What a Nanobody Needs to Bind a Sphingomonas Tlde1 Domain

The surface this nanobody covers joins the strands and helical flank of a tlde1 domain-containing protein from an unclassified Sphingomonas, mixing greasy side chains with polar ones. All structures and binding effects here are computed, not measured.

Target: MLLIQYYRRSGGLFLQQSDAKLPLGRGYSGTGSGRNNPDLSGVRNVGPIPSGRWLMRADVAASARFAKPVIGLEPLAGTATFGRSGFLVHGDNAAGDASRGCIVLSRGLRQVLSGLIAEGHDVLTVV

Starting binder: EVQLVESGGGVVQPGGSLRLSCVASRIISRLNLVAWYRQTPGNQRDWLATITLKGLTMYADSVKGRFTVSRDNAKNTVYLQMNSLRPEDTALYYCRDFVTGYWGQGTLVTVSS

Co-folded model of the target and the binder:
Amino acid sequence: MLLIQYYRRSGGLFLQQSDAKLPLGRGYSGTGSGRNNPDLSGVRNVGPIPSGRWLMRADVAASARFAKPVIGLEPLAGTATFGRSGFLVHGDNAAGDASRGCIVLSRGLRQVLSGLIAEGHDVLTVV
Amino acid sequence: EVQLVESGGGVVQPGGSLRLSCVASRIISRLNLVAWYRQTPGNQRDWLATITLKGLTMYADSVKGRFTVSRDNAKNTVYLQMNSLRPEDTALYYCRDFVTGYWGQGTLVTVSS
């Protein structure tokens, strides 16, 4: 089974498969004191995406402000969202402050995720 | 049933270069997301470099600037060019395709005066 993992504190994105772990790169989630701070995942518009299992949806219709690909994130059963919603994986801006809870990843990493979704690997585990 | 074959290992002096190859057997129609690892005795395999089907590359800090991963899709082969080799690069080197989940058998690199 291929596990896709995003770590809030480091911003690290990994694949895990059996006895092999593959770092893919880094991103961020949240803003200000909430950026990459799991303690604030319950704070709307500040903290990082809450921990849990998230269904990744490729090719979601997003506002014109985000370059493709944009990946939708839907909480799976058991994922506490603290009333927060509308999570995406999207690209950065020039200032490096493009998140209020969405996961920001480079275009290359978003393309890797889109390829994994196309092969049936569509669950992201946020840690 | 070996699905991936690493080759190109050997003995070199510090500062030398080697190019490793990772070749898929006929059973694997196309290498996809391929990563290189190395292992010393008694330790876990350490990730070194990754290349995607579309040619996006990523490197561990320990090898960035010295190692280059590349691919030749016509030959169904991924390469690891290793330059400026150091004694601490001595290890058994493996490739893995993360779509199929196969490992190769490993190729030994020894960096020694």
């Amino acid at each position: 089974m291929l596990l896709i993992q995003y770590y809030r504190r480091s911003g690290g994105l990994f694949l895990q498969q059996s006895d092999a772990k593959l770092p893919l790169g880094r991103g961020y989630s949240g803003t200000g004191s909430g950026r990459n701070n799991p303690d604030l995942s319950g704070v709307r518009n500040v903290g990082p995406i809450p921990s849990g299992r998230w269904l990744m949806r490729a090719d979601v219709a997003a506002s014109a402000r985000f370059a493709k690909p944009v990946i939708g994130l839907e909480p799976l059963a058991g994922t506490a969202t603290f009333g927060r919603s509308g999570f995406l994986v999207h690209g950065d801006n020039a200032a490096g402050d493009a998140s209020r809870g969405c996961i920001v990843l480079s275009r290359g990493l978003r393309q890797v995720l889109s390829g994994l979704i196309a092969e049936g690997h569509d669950v992201l585990t946020v840690v | 049933e070996v699905q991936l074959v690493e080759s190109g290992g050997g003995v070199v002096q510090p500062g030398g270069s080697l190019r490793l190859s990772c070749v898929a057997s006929r059973i694997i129609s196309r290498l996809n997301l391929v990563a290189w690892y190395r292992q010393t005795p008694g330790n876990q395999r350490d990730w070194l470099a990754t290349i995607t089907l579309k040619g996006l590359t990523m490197y561990a800090d320990s090898v960035k600037g010295r190692f280059t991963v590349s691919r030749d899709n016509a030959k169904n082969t991924v390469y690891l060019q290793m330059n400026s080799l150091r004694p601490e690069d001595t290890a058994l080197y493996y490739c893995r395709d993360f779509v199929t989940g196969y490992w190769g058998q490993g190729t030994l690199v020894t960096v020694s005066s």

Numbering is sequential along each chain, not an antibody scheme. Every replacement is made in the binder, on the best design so far, called the incumbent.

1. Binder Phe98, in CDR3, rests against target Gln17, Ala20 and Leu22, its backbone hydrogen-bonding to Gln17. Does methionine in place of Phe98 favour binding or disfavour it? Prediction: disfavours it. No reliable pose emerges; a flexible chain may substitute poorly for a flat ring.

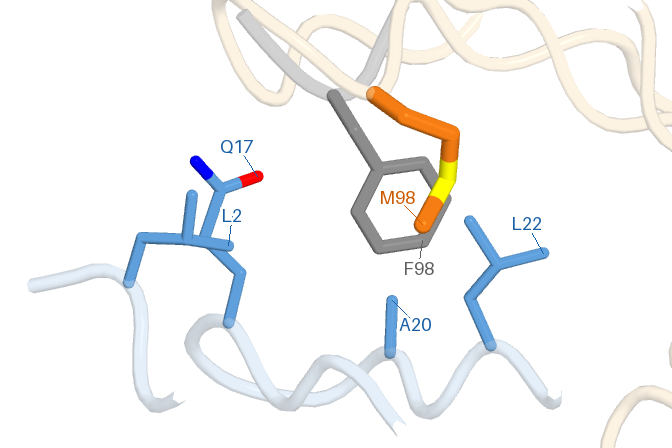
Methionine (orange) in place of Phe98 (gray), overlaid on the earlier pose, with target Gln17, Ala20 and Leu22 (blue). These views use one predicted model apiece and draw its polar contacts as dashes; only those that persist from model to model count as bonds in the text.

2. Binder Thr57, in CDR2, has no lasting target contact. What is glutamate in place of Thr57 likely to do to binding? Prediction: likely enhance it. Glutamate has none either, so contacts leave the gain unexplained. This variant becomes the incumbent.

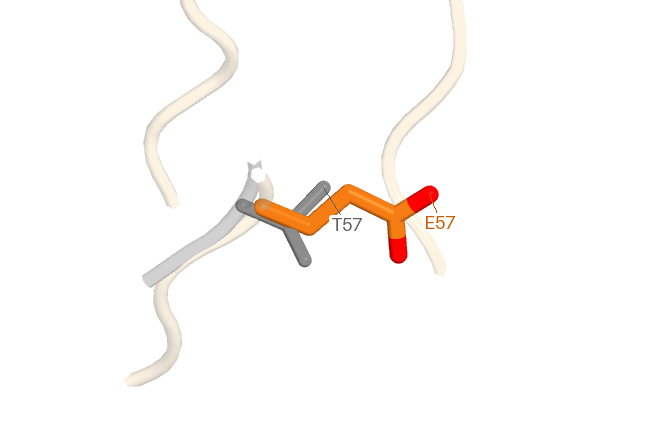
Glutamate in place of Thr57, with no target residue close enough to draw.

3. Binder Gly101, in CDR3, grazes target Gln17. Would you call aspartate in place of Gly101 a gain or a loss for binding? Prediction: seemingly a loss. The pose becomes uncertain; perhaps the loop needs glycine's flexibility.

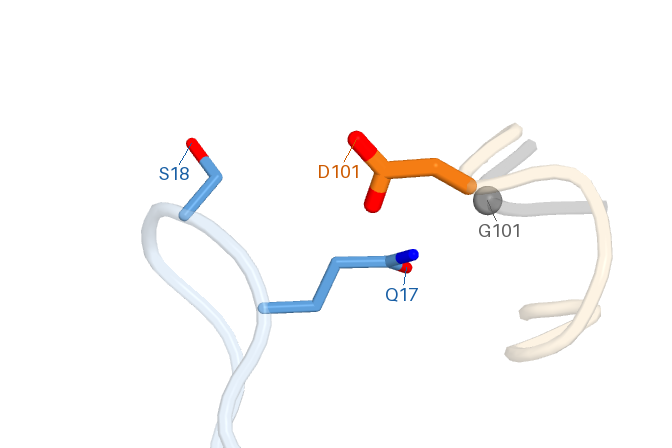
Aspartate in place of Gly101, overlaid on the earlier pose, with target Gln17 and Ser18.

4. Binder Thr52, in CDR2, lies against target Val112 on the helix. With phenylalanine in place of Thr52, is binding stronger or weaker? Prediction: weaker. The binder finds no dependable placement, possibly because the ring is too bulky.

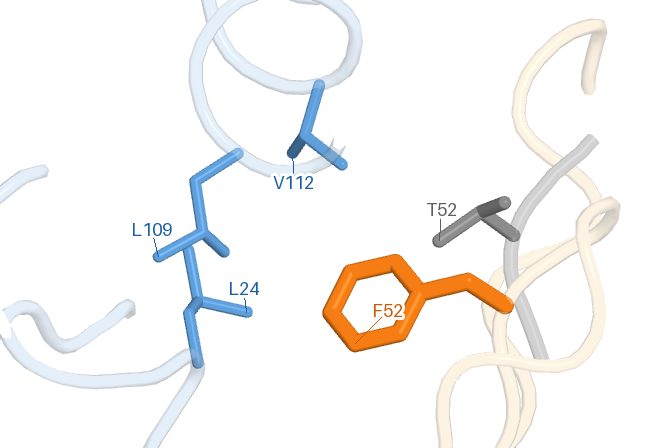
Phenylalanine in place of Thr52, with target Leu24, Leu109 and Val112.

5. Binder Arg96, in CDR3, hydrogen-bonds to target Gln17 and touches Ala20. Does lysine in place of Arg96 make the binder stick better? Prediction: no, it makes binding much worse. No trustworthy pose remains, so positive charge alone appears insufficient.

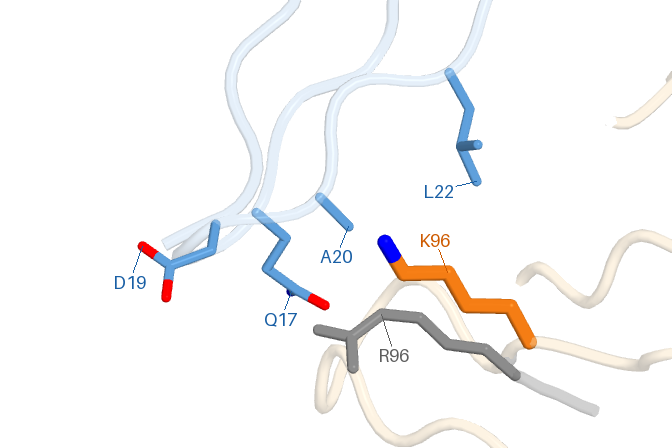
Lysine in place of Arg96, with target Gln17, Asp19 and Ala20.

6. In the incumbent, Phe98 nestles among target Leu15, Gln17, Ala20 and Leu22. Does histidine in place of Phe98 favour binding or disfavour it? Prediction: strongly disfavours it. The pose is unresolved; a smaller, polar ring probably suits this greasy patch poorly.

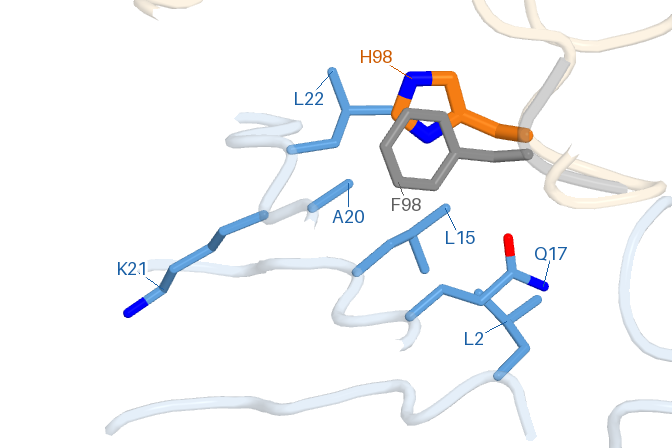
Histidine in place of Phe98, overlaid on the earlier pose, with target Leu15, Gln17, Ala20 and Leu22.

7. Binder Leu33, in CDR1, touches target Leu22. What is phenylalanine in place of Leu33 likely to do to binding? Prediction: likely diminish it greatly. No convincing pose appears. Both side chains are hydrophobic, which points to size or shape.

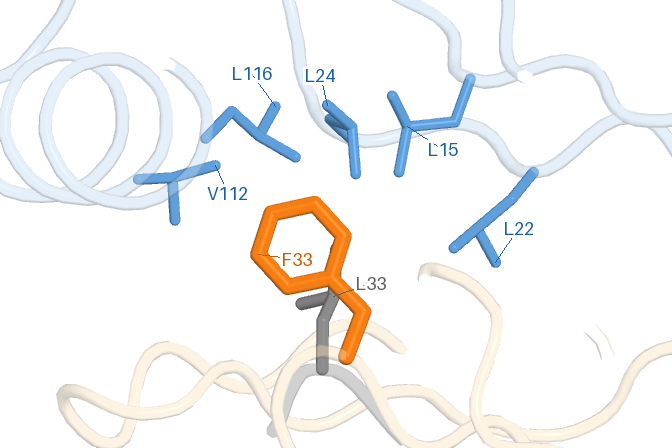
Phenylalanine in place of Leu33, with target Leu15, Leu22 and Leu24.

8. Binder Leu56, in CDR2, sits against target Gly108. Is isoleucine in place of Leu56 a gain or a loss for binding? Prediction: seemingly neither; a wash. Isoleucine keeps that contact, though binder Leu33 leaves target Leu22. Either branching pattern apparently serves, and the incumbent stays.

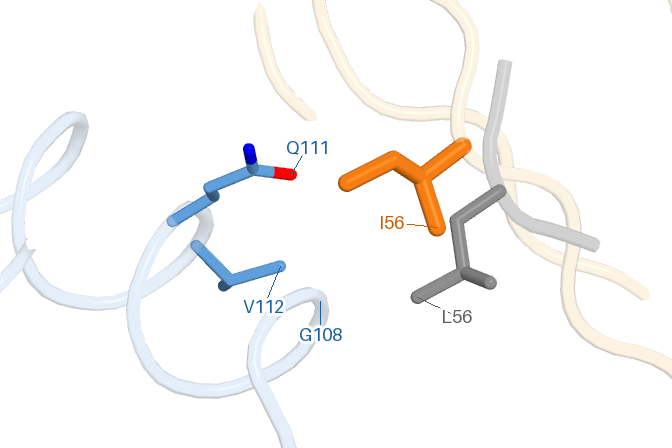
Isoleucine in place of Leu56, with target Gly108, Gln111 and Val112.

9. Consider again binder Phe98, against target Leu15, Gln17, Ala20 and Leu22. Which word fits binding with valine in place of Phe98: stronger or weaker? Prediction: far weaker. The pose is doubtful; valine is probably too short to span the patch.

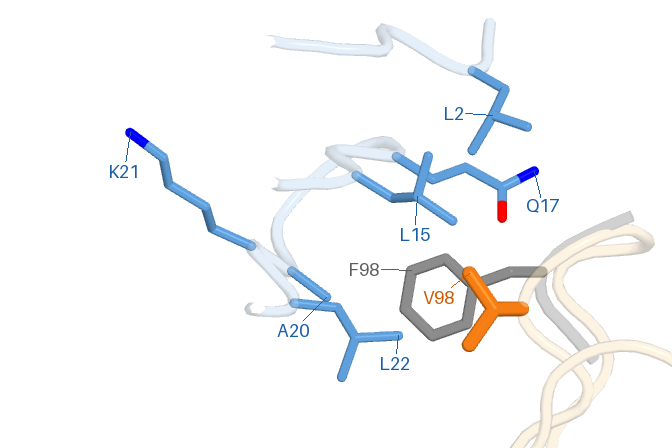
Valine in place of Phe98, with target Leu15, Gln17, Ala20 and Leu22.

10. At that same patch, does leucine in place of Phe98 help the binder stick? Prediction: no, it makes binding much worse. Again no pose is secure. Even a longer greasy side chain seems unable to mimic the ring's broad face.

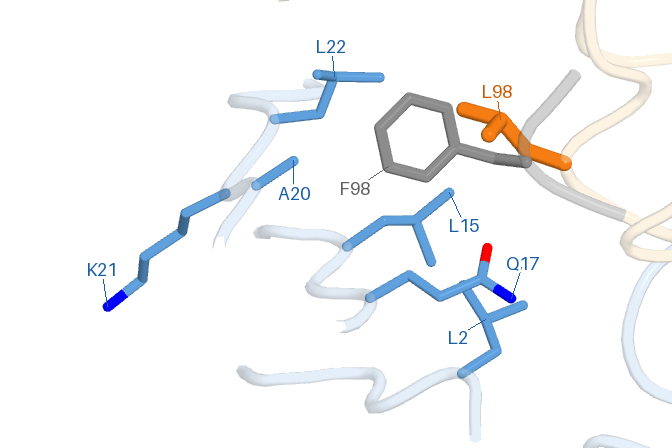
Leucine in place of Phe98, with target Leu15, Gln17, Ala20 and Leu22.

11. Binder Arg96 still bonds to target Gln17 and touches Ala20. Does phenylalanine in place of Arg96 favour binding or disfavour it? Prediction: neither, it seems. The ring lies against both residues. Binder Arg30 gains a salt bridge and Asn32 a hydrogen bond to target Glu119, while binder Leu33 loses target Leu22. These changes may balance, or a flat group may supply what lysine lacks. The incumbent stands.

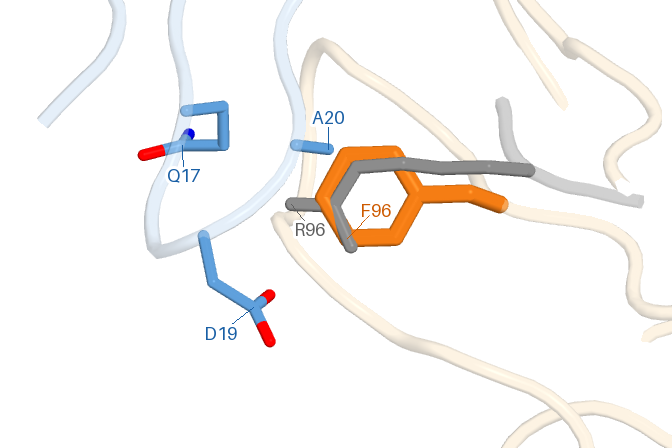
Phenylalanine in place of Arg96, with target Gln17, Asp19 and Ala20.

12. The neighbours of binder Phe98 include polar target Gln17 as well as leucines. What is glutamine in place of Phe98 likely to do to binding? Prediction: likely diminish it sharply. No credible pose forms; an amide presumably cannot replace the ring's hydrophobic surface.

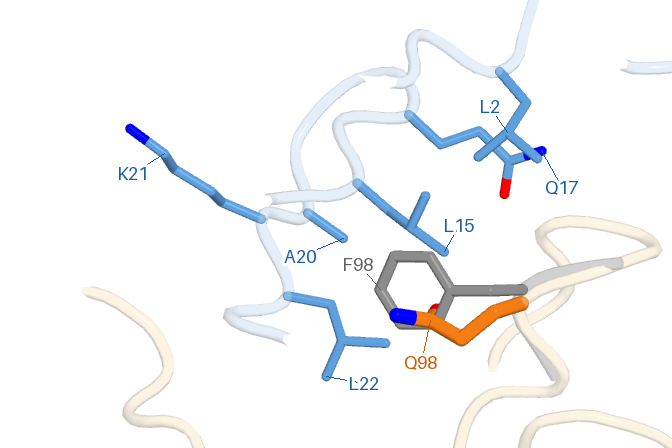
Glutamine in place of Phe98, overlaid on the earlier pose, with target Leu15, Gln17 and Leu22.

13. Binder Thr50, in CDR2, presses on target Leu22. In your view, is alanine in place of Thr50 a gain or a loss for binding? Prediction: seemingly a large gain. Alanine only brushes Leu22, and the pose shifts. Binder Asn32 and the Leu33 backbone now hydrogen-bond to target Gln17, and framework Trp47 reaches target Leu24. Binder Leu33 loses target Leu22, Leu56 loses target Gly108, and Tyr37 loses its bond to the target Lys21 backbone. Trimming the side chain plausibly lets the binder settle more snugly. This is the new incumbent.

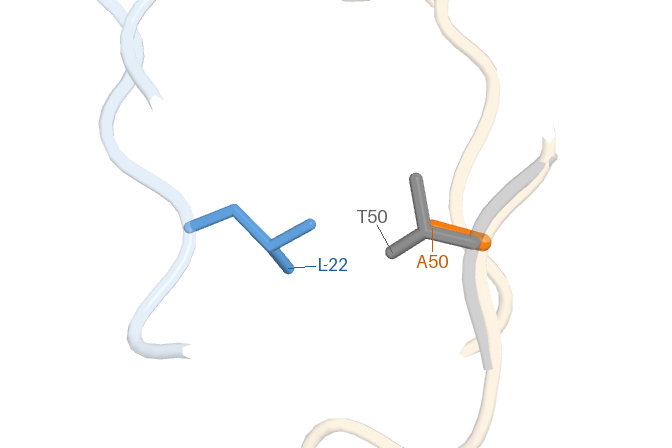
Alanine in place of Thr50, the old binder overlaid on the new pose, with target Leu22.

14. Binder Thr52 now hydrogen-bonds to target Glu119. With phenylalanine in place of Thr52 in this setting, is binding stronger or weaker? Prediction: far weaker. The placement becomes unreliable. Bulk may hurt in both poses, and here a bonding hydroxyl also disappears.

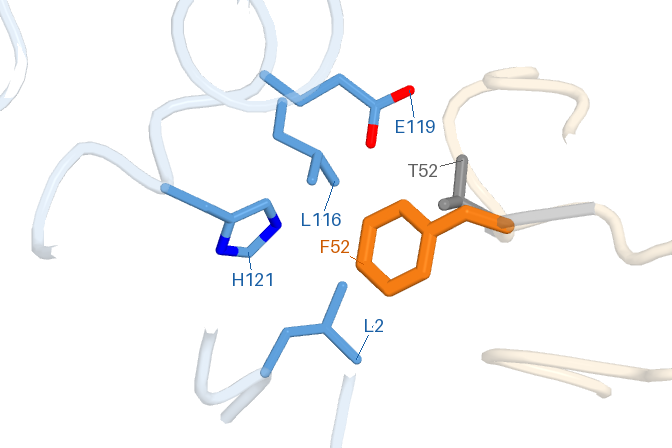
Phenylalanine in place of Thr52, overlaid on the earlier pose, with target Leu116 and Glu119.

15. Binder Gly101 now lacks any persistent target contact. Does aspartate in place of Gly101 make this binder stick better? Prediction: no, it makes binding much worse. Aspartate makes no lasting contact either, yet the binder sits differently. Contacts offer no explanation, though altered loop shape could fit both attempts.

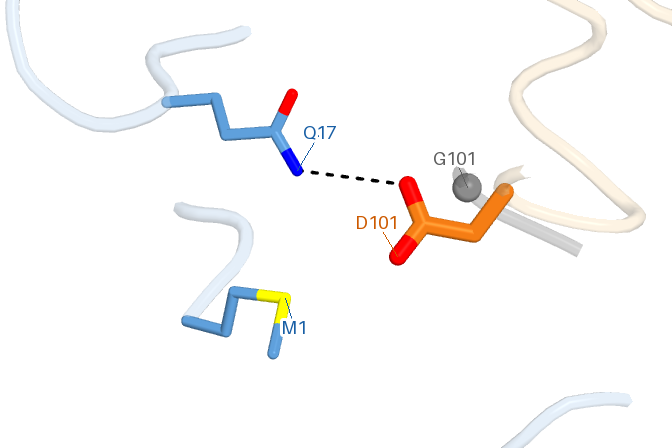
Aspartate in place of Gly101, the old binder overlaid on the new pose, with target Met1 and Gln17.

16. Binder Arg96 now only skims target Ala20 and Lys21. Does tryptophan in place of Arg96 favour binding or disfavour it? Prediction: strongly disfavours it. Tryptophan meets Ala20 and binder Phe98 gains target Gln17, but binder Asn32 and Leu33 lose their bonds to Gln17, as does Lys54 to the target Glu119 backbone. Though flat, the double ring may be large enough to pry these apart.

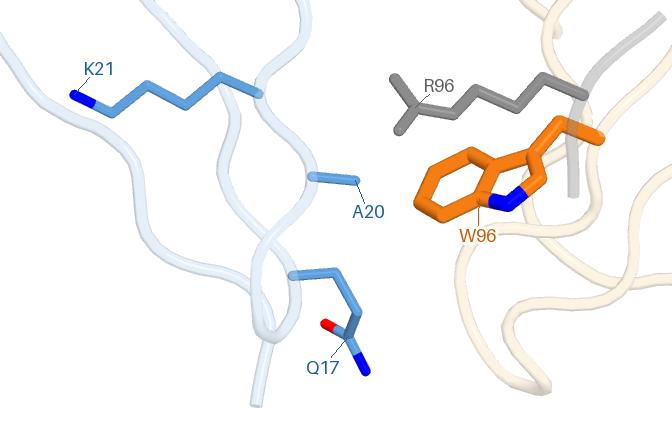
Tryptophan in place of Arg96, with target Gln17, Ala20 and Lys21.

17. Binder Val99, in CDR3, touches target Gln17, and its backbone bonds to target Ser18. What is glutamine in place of Val99 likely to do to binding? Prediction: likely enhance it. Glutamine keeps those contacts and adds side-chain and backbone hydrogen bonds to Gln17, while binder Trp47 gains one to the target Pro23 backbone. Amides both donate and accept hydrogen bonds, which probably makes the glutamines good partners. The variant takes over as incumbent.

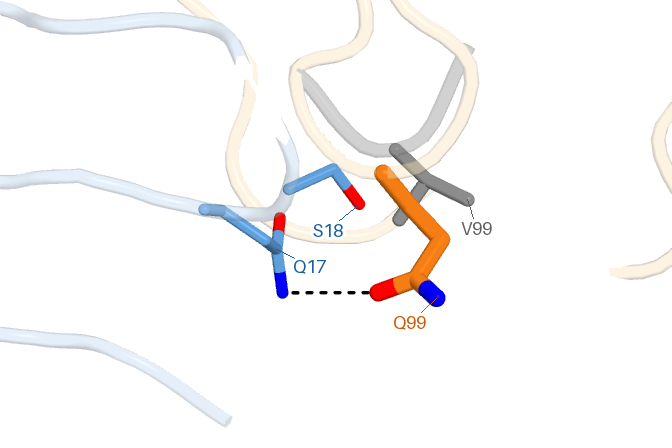
Glutamine in place of Val99, with target Gln17 and Ser18.

18. Binder Asn32, in CDR1, lies against target Gln17 and hydrogen-bonds to it. Is alanine in place of Asn32 a gain or a loss for binding? Prediction: seemingly a loss. Alanine holds no contact. The backbone bonds from binder Leu33 and Gln99 to Gln17 also vanish, as does the bond from binder Lys54 to target Glu119. Asparagine appears to steady a wider network.

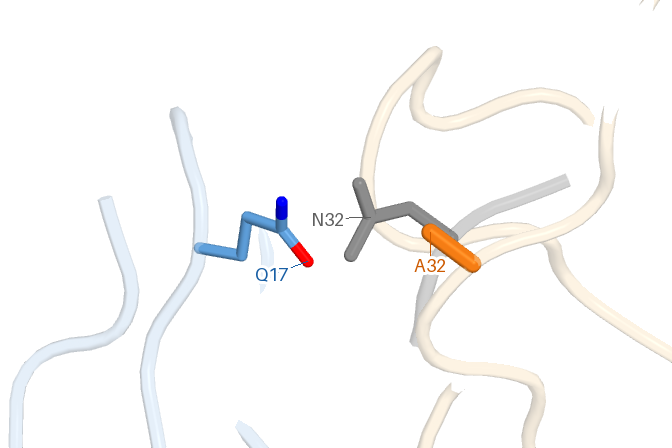
Alanine in place of Asn32, with target Gln17.

The best design comes from trial 17, carrying glutamate in place of Thr57, alanine in place of Thr50 and glutamine in place of Val99. It is predicted to bind far better than the start, with a confidently modelled interface.

Final binder: EVQLVESGGGVVQPGGSLRLSCVASRIISRLNLVAWYRQTPGNQRDWLAAITLKGLEMYADSVKGRFTVSRDNAKNTVYLQMNSLRPEDTALYYCRDFQTGYWGQGTLVTVSS

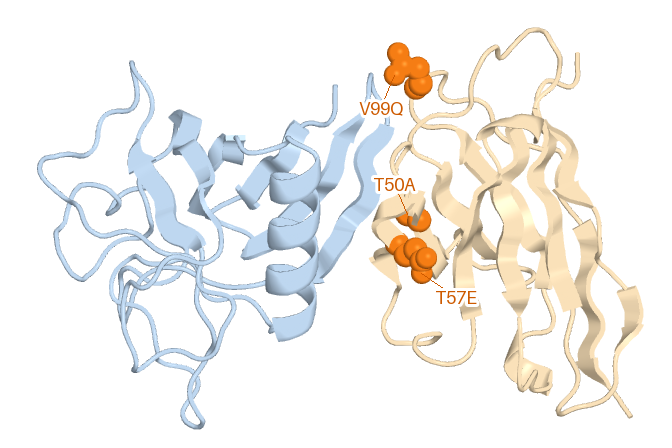
The final complex, target pale blue and binder pale orange, with changed side chains as orange spheres.

What does this target want? The predictions favour amides at binder positions 32 and 99, joining the Leu33 backbone around target Gln17. They favour phenylalanine at 98, over target Ala20, Lys21 and Leu22, and a small alanine at 50. Binder Thr52, Lys54 and the Leu56 backbone hydrogen-bond to target Glu119. Hydrophobic side chains complete the modelled interface: binder Leu33 on target Leu2 and Leu15, Trp47 on Leu22 and Pro23, Leu56 on Gly115 and Leu116, and Met58 on Leu15 and Val112. Glutamate at binder 57 is favoured for reasons unknown.

In the binder, the predictions argue against phenylalanine at 33 or 52, lysine or tryptophan at 96, aspartate at 101, alanine at 32, and every replacement tried for Phe98, though several of these were examined only before the pose shifted.